Designing a minibinder for an archaeal Roadblock/LAMTOR2 protein

The starting design is a 64-residue minibinder that sits against a helix and an edge strand of its target, an archaeal Roadblock/LAMTOR2 domain-containing protein.

Target sequence: MQPTPQGSVDQLVELLREMQANNAEITAGSIVSVQGLPIASQLPRTSNEGIVSAMAAALLSVSMRACEELQRGTMRRLIVEGDAGVFVCQYAGEHAILTILATAEAKMGMLHLDMAKACKNIEKILG

Starting design: SDFFRLLFELARRFRVRIVGPDFELRARAERDGYRFEFYDPDGNLLDVIRVRRRDVADFLRELQ

Folding the sequences together gives this model.
């Protein structure tokens, strides 16, 4: 995989900022490669971008292999719900993963629409 | 295998959904173990697997 150009990284960071600006329930966002390397993020200062990236890629990779072994088709997204909020990972094309943290009050239908739109834009930016 | 090991670790504290175009898997802890539900795209329940907490180690061993 070739390195992501800095101009593309800046566009992806702005995309994450806009998602948060347009949905108050989104508290953090990250875009990672399927190999677990960070591409762009808007994370709280206490978060480690490398660890978040590696976790997202590992969770999706294991989930995709399980879906193949269970002959259930292609996996699209992973949702982890806790009392304090929700963590959602979704493929953005073949090479990237969009990761979103949201509050427990997030309307999941709205969140999934926002993420679907963002994944299409991420795919265009990364080309 | 590694997938179910990860699911048990996550399901202990969270409700987990894995969604694809042809299915949805839901995993959560219950009082006496874990529940895995498989749904089709229309929301019909296709299968349920329950694993008692005492049987987790045996279940993981049998998958390897």
């Amino acid at each position: 995989m070739q390195p992501t150009p800095q101009g593309s990284v800046d566009q992806l960071v702005e995309l994450l900022r806009e998602m948060q600006a347009n949905n108050a329930e989104i508290t953090a966002g990250s875009i990672v490669s399927v190999q677990g390397l960070p591409i762009a993020s808007q994370l709280p200062r206490t978060s480690n971008e490398g660890i978040v990236s590696a976790m997202a890629a590992a969770l999706l990779s294991v989930s995709m292999r399980a879906c193949e072994e269970l002959q259930r088709g292609t996996m699209r997204r992973l949702i982890v719900e806790g009392d304090a909020g929700v963590f959602v990972c979704q493929y953005a094309g073949e090479h990237a993963i969009l990761t979103i943290l949201a509050t427990a009050e997030a309307k999941m239908g709205m969140l999934h629409l926002d993420m679907a739109k963002a994944c299409k834009n991420i795919e265009k930016i990364l080309g | 295998s590694d997938f179910f090991r990860l699911l048990f670790e996550l399901a202990r504290r969270f409700r987990v959904r894995i969604v694809g175009p042809d299915f949805e898997l839901r995993a959560r802890a219950e009082r006496d173990g874990y529940r895995f539900e498989f749904y089709d795209p229309d929301g019909n329940l296709l299968d349920v697997i329950r694993v008692r907490r005492r049987d987790v180690a045996d279940f993981l061993r049998e998958l390897q």

The binder's first strand pairs with the target's through backbone hydrogen bonds from R15, R17 and V19, flanked by the side chains of binder F14 and I18. Binder F3, L6, L10, F23 and F38 lie along the target helix, which spans L59 to L70. All structures and outcomes here are computed, and none has been confirmed by experiment. Mutations always refer to the binder.

1. Hypothetically, would L63H make this binder worse or better at binding the target? Better, by prediction. The leucine, in the binder's tail, has no lasting target contact, while the histidine grazes target E69 and binder D47 gains a salt bridge to target R72. A polar residue may suit this charged end of the helix. L63H is carried forward.

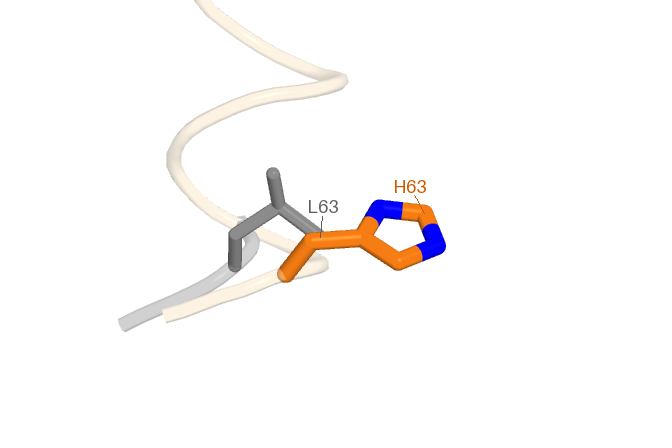
L63H, with no target residue near enough to draw; close-ups show old side chains in gray, new ones in orange and target residues in blue. Throughout, dashed lines are the polar contacts of just the one model drawn; the discussion ignores those that don't recur across predictions.

2. What is your best estimate: does R15L strengthen, weaken or preserve binding? It weakens it, by this estimate. Leucine keeps the strand's backbone hydrogen bond to target E81 and still rests against it, but cannot form arginine's salt bridge. The lost charge pair is the likely cost, and R15 stays.

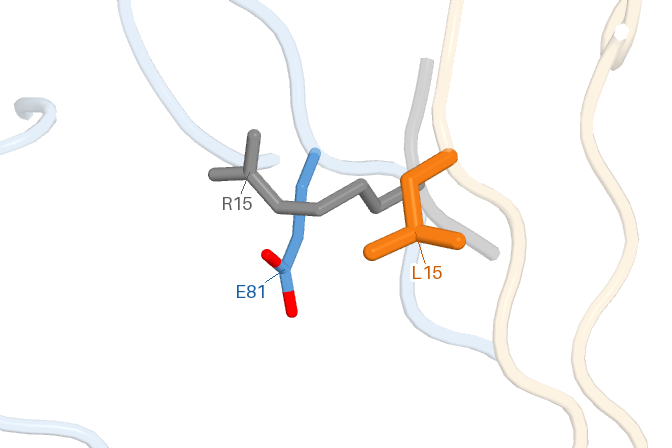
R15L beside target E81.

3. Does F14E/F38L undermine the best design so far? Yes, severely, in the prediction. Binder F14 covers target V80, E81 and G82, and binder F38 meets target L70 and R72. With both rings gone, no reliable pose emerges. An acid near target E81 could be unwelcome, but this round cannot divide the blame. Both mutations are dropped.

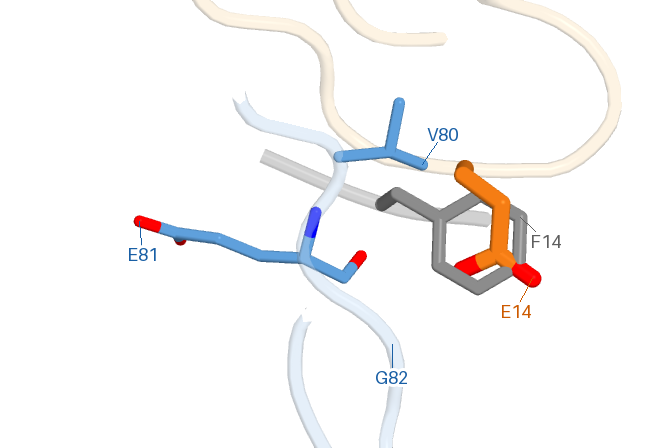
F14E with target V80, E81 and G82.

4. Would F38L alone compromise the binder's hold on the target? Yes, the predicted hold loosens. Leucine only brushes target L70, where the ring lay against both L70 and R72. Binder I18 and F23 also lose target M75, and the D47 salt bridge disappears, suggesting that the ring supports its neighbours. F38 is retained.

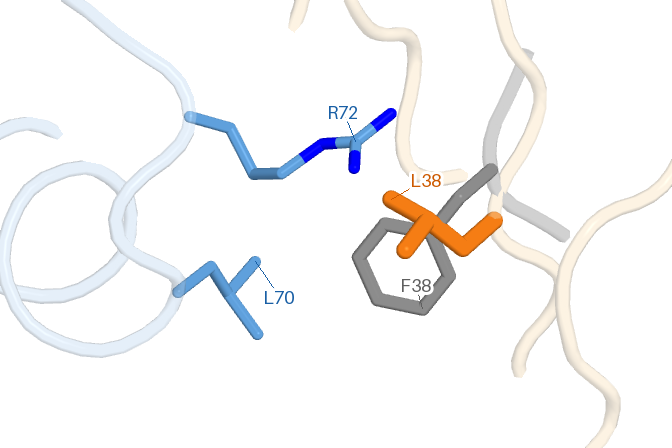
F38L with target L70 and R72.

5. If we make D2N/F3P, do we lose affinity? No, we are predicted to gain it. Position 2 gives up a faint contact with target V62. Proline keeps the phenylalanine's contacts with target V62 and A66 and adds R65, while binder I18 reaches target C67. Proline often suits a helix's first turn and may fit more closely here, though neither mutation is tested alone. Both are kept.

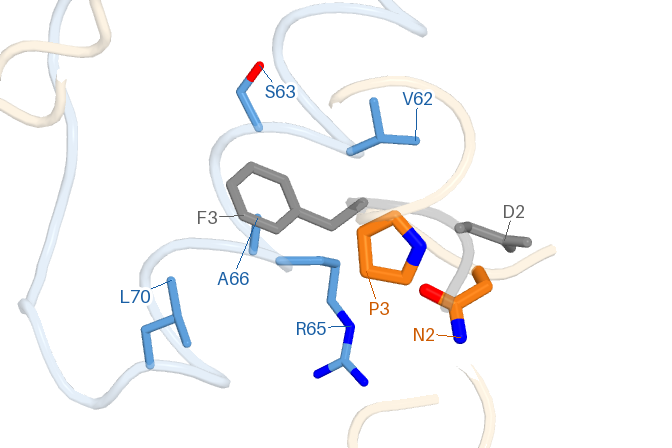
F3P and D2N near target V62, R65 and A66.

6. How does Q64L look for binding? Unremarkable, with predicted binding about the same. The terminal glutamine skims target R65, and leucine finds no consistent partner, although binder D47 now leans on target R72. This position seems to contribute little, and Q64 remains.

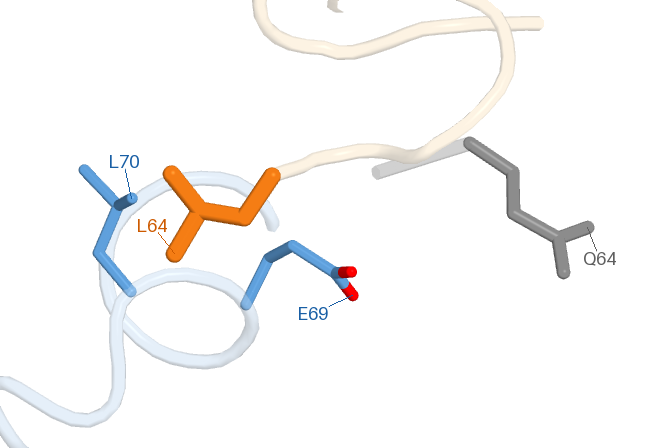
Q64L near target E69 and L70, with the old binder laid onto the new pose.

7. Would L7M/I18T, hypothetically, make binding worse or better? Much worse, as modelled. Binder L7 has no regular target contact, but I18 nestles among target S63, C67, M75 and L78, and the variant has no dependable pose. A smaller, polar threonine may fill that largely nonpolar pocket poorly, though L7M could contribute. Neither is kept.

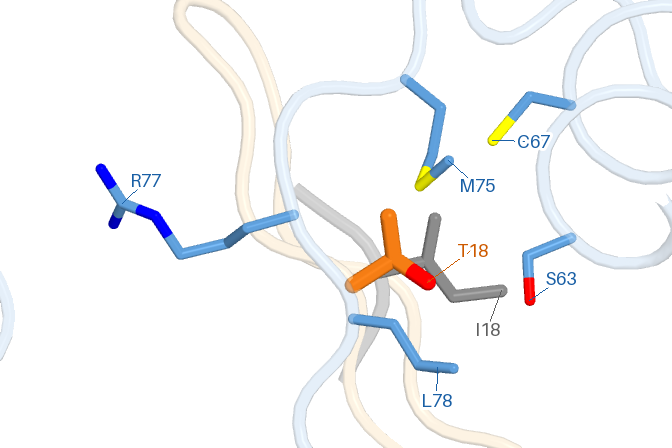
I18T among target S63, C67, M75 and L78.

8. Would you estimate that P21D/R53H strengthens, weakens or preserves binding? It roughly preserves it, by this estimate. Binder loop position 21 trades a light touch on target T74 for a salt bridge to R76, and binder F23 picks up target G73. Position 53 stays off the interface. The new contacts bring no net gain, so the pair is set aside.

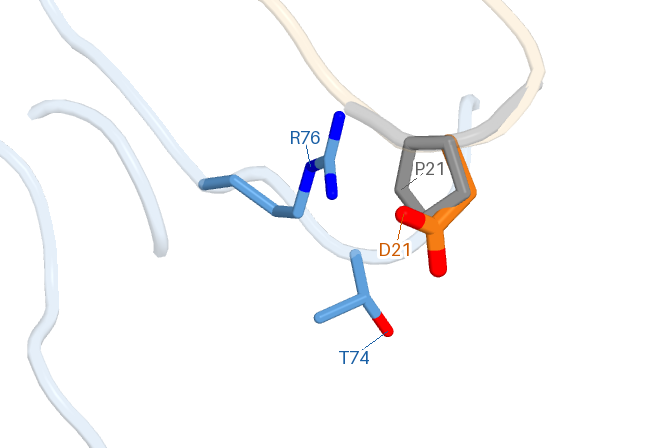
P21D with target T74 and R76.

9. Does V19T undermine what the best design so far does well? No, it is predicted to keep pace. Both residues hydrogen-bond to target R76 and R77 through the backbone, and binder F23 again gains target G73. Threonine shares valine's branched, strand-friendly shape, which probably preserves the pairing. V19 stays.

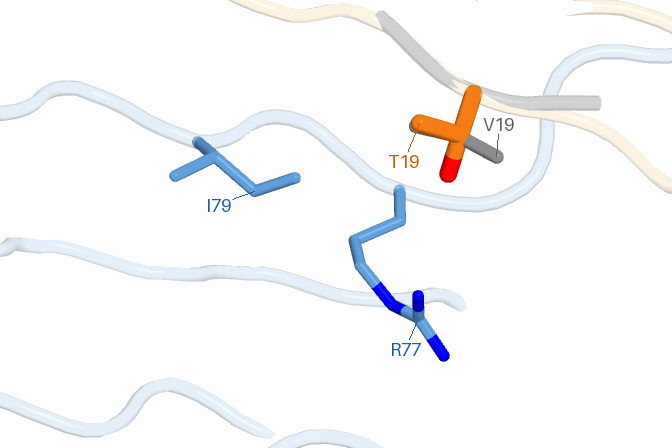
V19T near target R77 and I79.

10. Is P21D/R54E likely to compromise the hold on the target? Unlikely; the predicted hold tightens. Aspartate again forms a salt bridge with target R76 and now also packs against it. Binder F23 gains target G73, while I18 loses target L78. Position 54 makes no sustained contact, so the contacts hardly explain the difference from round 8; overall charge might matter. Both mutations are carried forward.

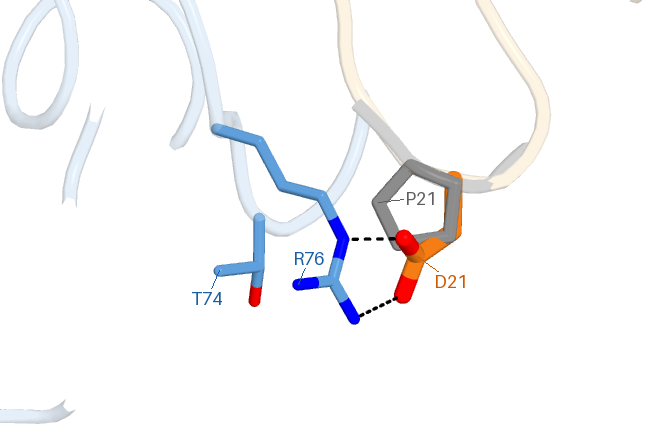
P21D beside target T74 and R76.

11. Do we lose affinity with S1R/F38L? Yes, predicted affinity falls. Binder S1 has a backbone hydrogen bond to target R65, which arginine merely grazes. L38 keeps target R72 but lets go of L70, which binder L25 now meets. The result echoes round 4, though S1R may share the cost. Both are discarded.

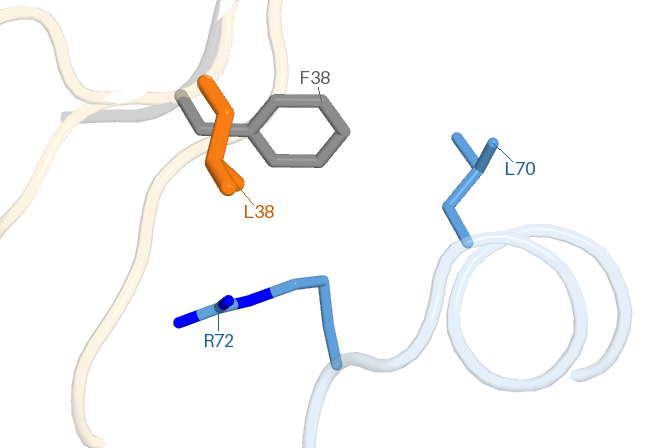
F38L next to target L70 and R72.

12. How does I18Y/V19L look for binding? Very poor; predicted binding deteriorates sharply. Binder I18 sits against target S63, C67 and M75 while V19 pairs with the target strand, and no trustworthy pose survives their replacement. Tyrosine may be too bulky for the pocket, and leucine may favor the strand less. Neither is adopted.

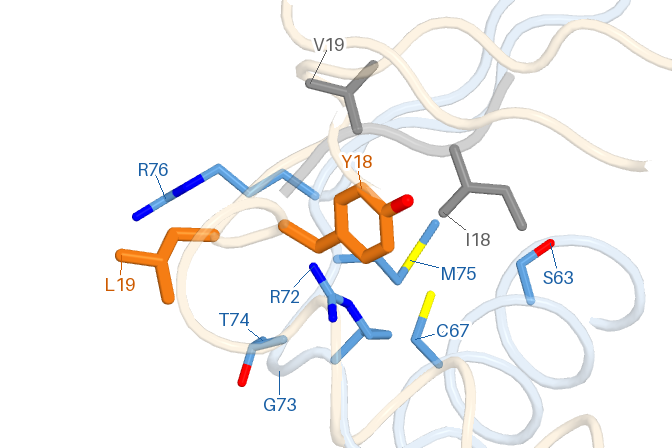
I18Y and V19L near target S63, C67 and R72 to R76, with the variant laid onto the earlier pose.

13. In principle, would G20L make the binder worse or better? Far worse, by prediction. This loop glycine lightly touches target T74, M75 and R76. Leucine presses against target C67, T74 and M75, and some contacts appear elsewhere, but binder I18 and F23 both lose C67, and R15 stops packing on target E81. The added side chain seems to crowd its neighbours out, so G20 stays.

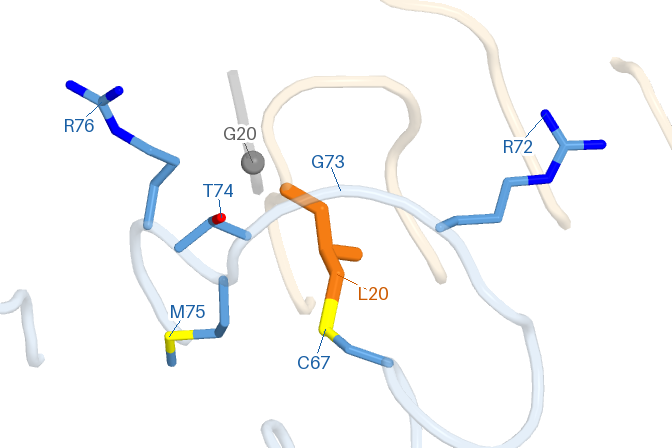
G20L with target C67 and R72 to R76.

14. At your best estimate, does F14H strengthen, weaken or preserve binding? It weakens it, by this estimate. Histidine holds target V80 and E81 but misses G82, and binder R15 no longer packs on E81, although I18 regains target L78. A larger, nonpolar ring appears to cover this end of the strand better. F14 is retained.

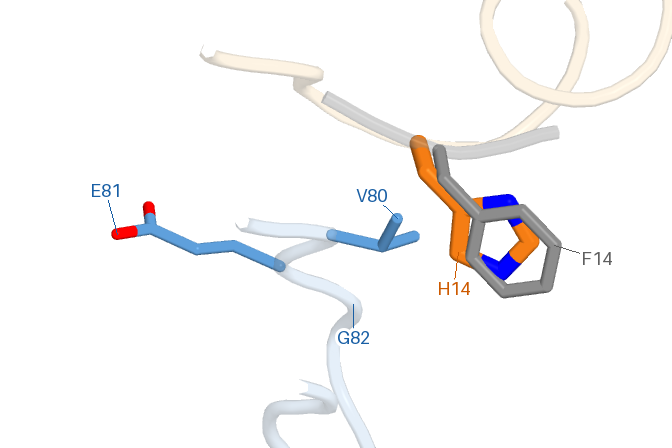
F14H with target V80, E81 and G82.

15. Does P3F/H63L undermine the best design so far? Yes, heavily, in the model. Restoring these starting residues costs position 3 its contact with target R65 and leaves position 63 scarcely reaching target E69. Despite gains elsewhere, binder F4, I18 and F23 lose target A66, C67 and T74, respectively. This agrees with rounds 1 and 5, and P3 and H63 stay.

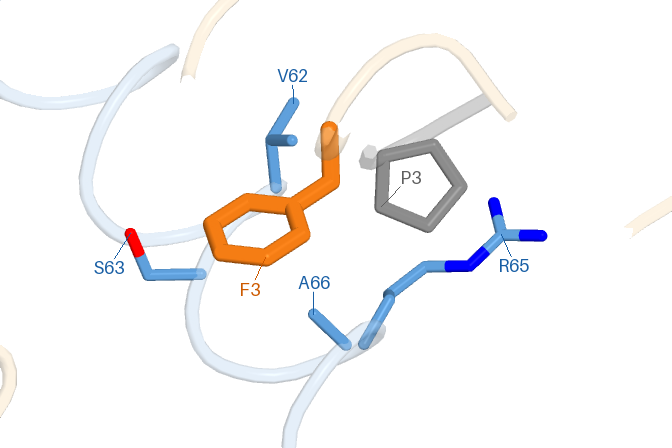
P3F with target V62, S63, R65 and A66.

16. Would L10G/F38D be likely to compromise the hold? Yes, the predicted hold is far weaker. Glycine loses a marginal contact with target L59, and aspartate forms a salt bridge to target R72 but abandons L70. The pose shifts, adding contacts elsewhere but pulling binder P3 off the target helix. Glycine may unsettle the binder's helix, and a charge may be a poor substitute for the ring. Both are dropped.

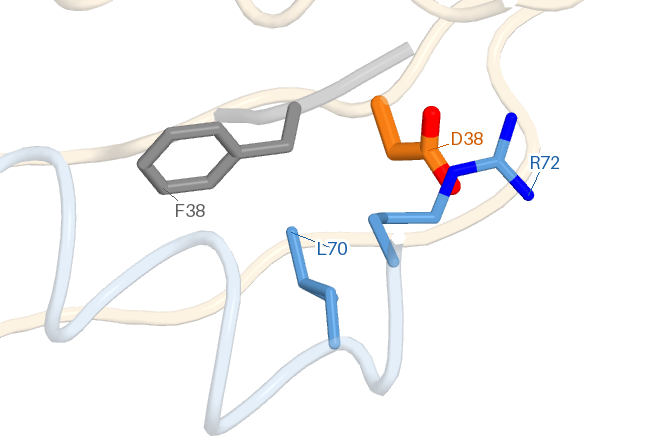
F38D with target L70 and R72, the old binder laid onto the new pose.

17. If we make L6V, do we lose affinity? No, predicted affinity rises. The shorter side chain on the binder's first helix keeps target V62 and gives up L59. The contacts do not explain the gain, though a smaller residue might let the helices settle together. L6V is carried forward.

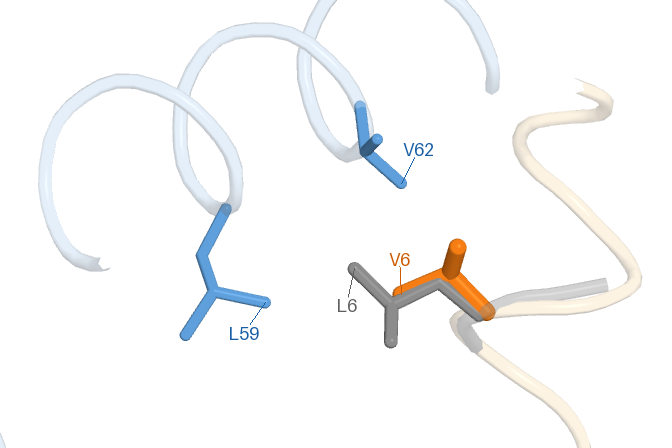
L6V with target L59 and V62.

18. How does I18D look for binding? Very poor, with a steep predicted decline. Isoleucine fills the space by target S63, C67 and M75, whereas aspartate yields no credible pose. Burying a charge there is probably costly, and this single mutation shows that changing position 18 is enough to disrupt the modelled complex. I18 stays.

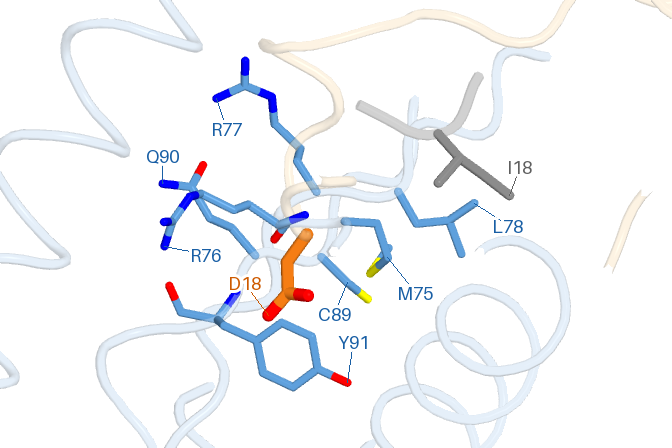
I18D near target M75 to L78 and C89 to Y91, with the variant laid onto the earlier pose.

The best design overall comes from round 17 and carries D2N/F3P/L6V/P21D/R54E/L63H. It is predicted to bind far better than the start, with a confidently modelled interface.

Final design: SNPFRVLFELARRFRVRIVGDDFELRARAERDGYRFEFYDPDGNLLDVIRVRREDVADFLREHQ

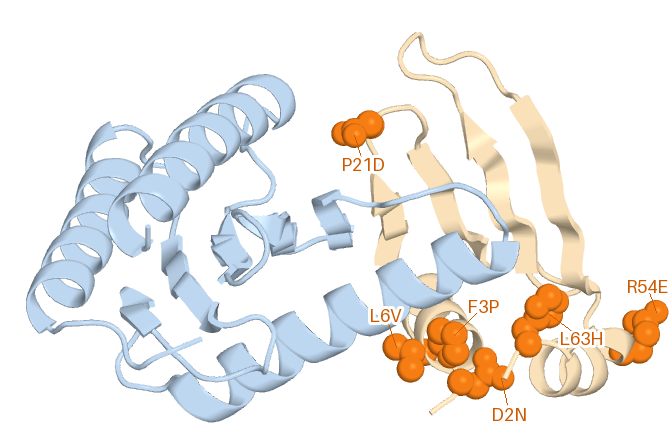
The final complex, with the target pale blue, the binder pale orange and the changed side chains as orange spheres.

For this target, the predictions favor a binder strand paired with the target's R76 to E81 edge through positions 15, 17 and 19, with valine or threonine at 19. They favor isoleucine at 18 against target C67 and M75, glycine at 20, and phenylalanines at 14 and 38 covering target V80 to G82 and L70/R72. Binder F4 and F23, never varied, add further nonpolar packing.

Along the target helix, compact residues are favored: valine at 6 and proline at 3, the latter introduced together with N2. Around the rim, the favored design sets binder R15 against target E81, H63 against target E69, and D47 against target R72. Binder D21 meets target R76, though it brings a gain only alongside R54E.

The predictions argue against polar, charged or oversized residues at 18, bulk at 20, smaller replacements for the rings at 14 and 38, and removing the charge at 15. A new contact or salt bridge is no guarantee of progress, especially when it comes at the expense of existing packing.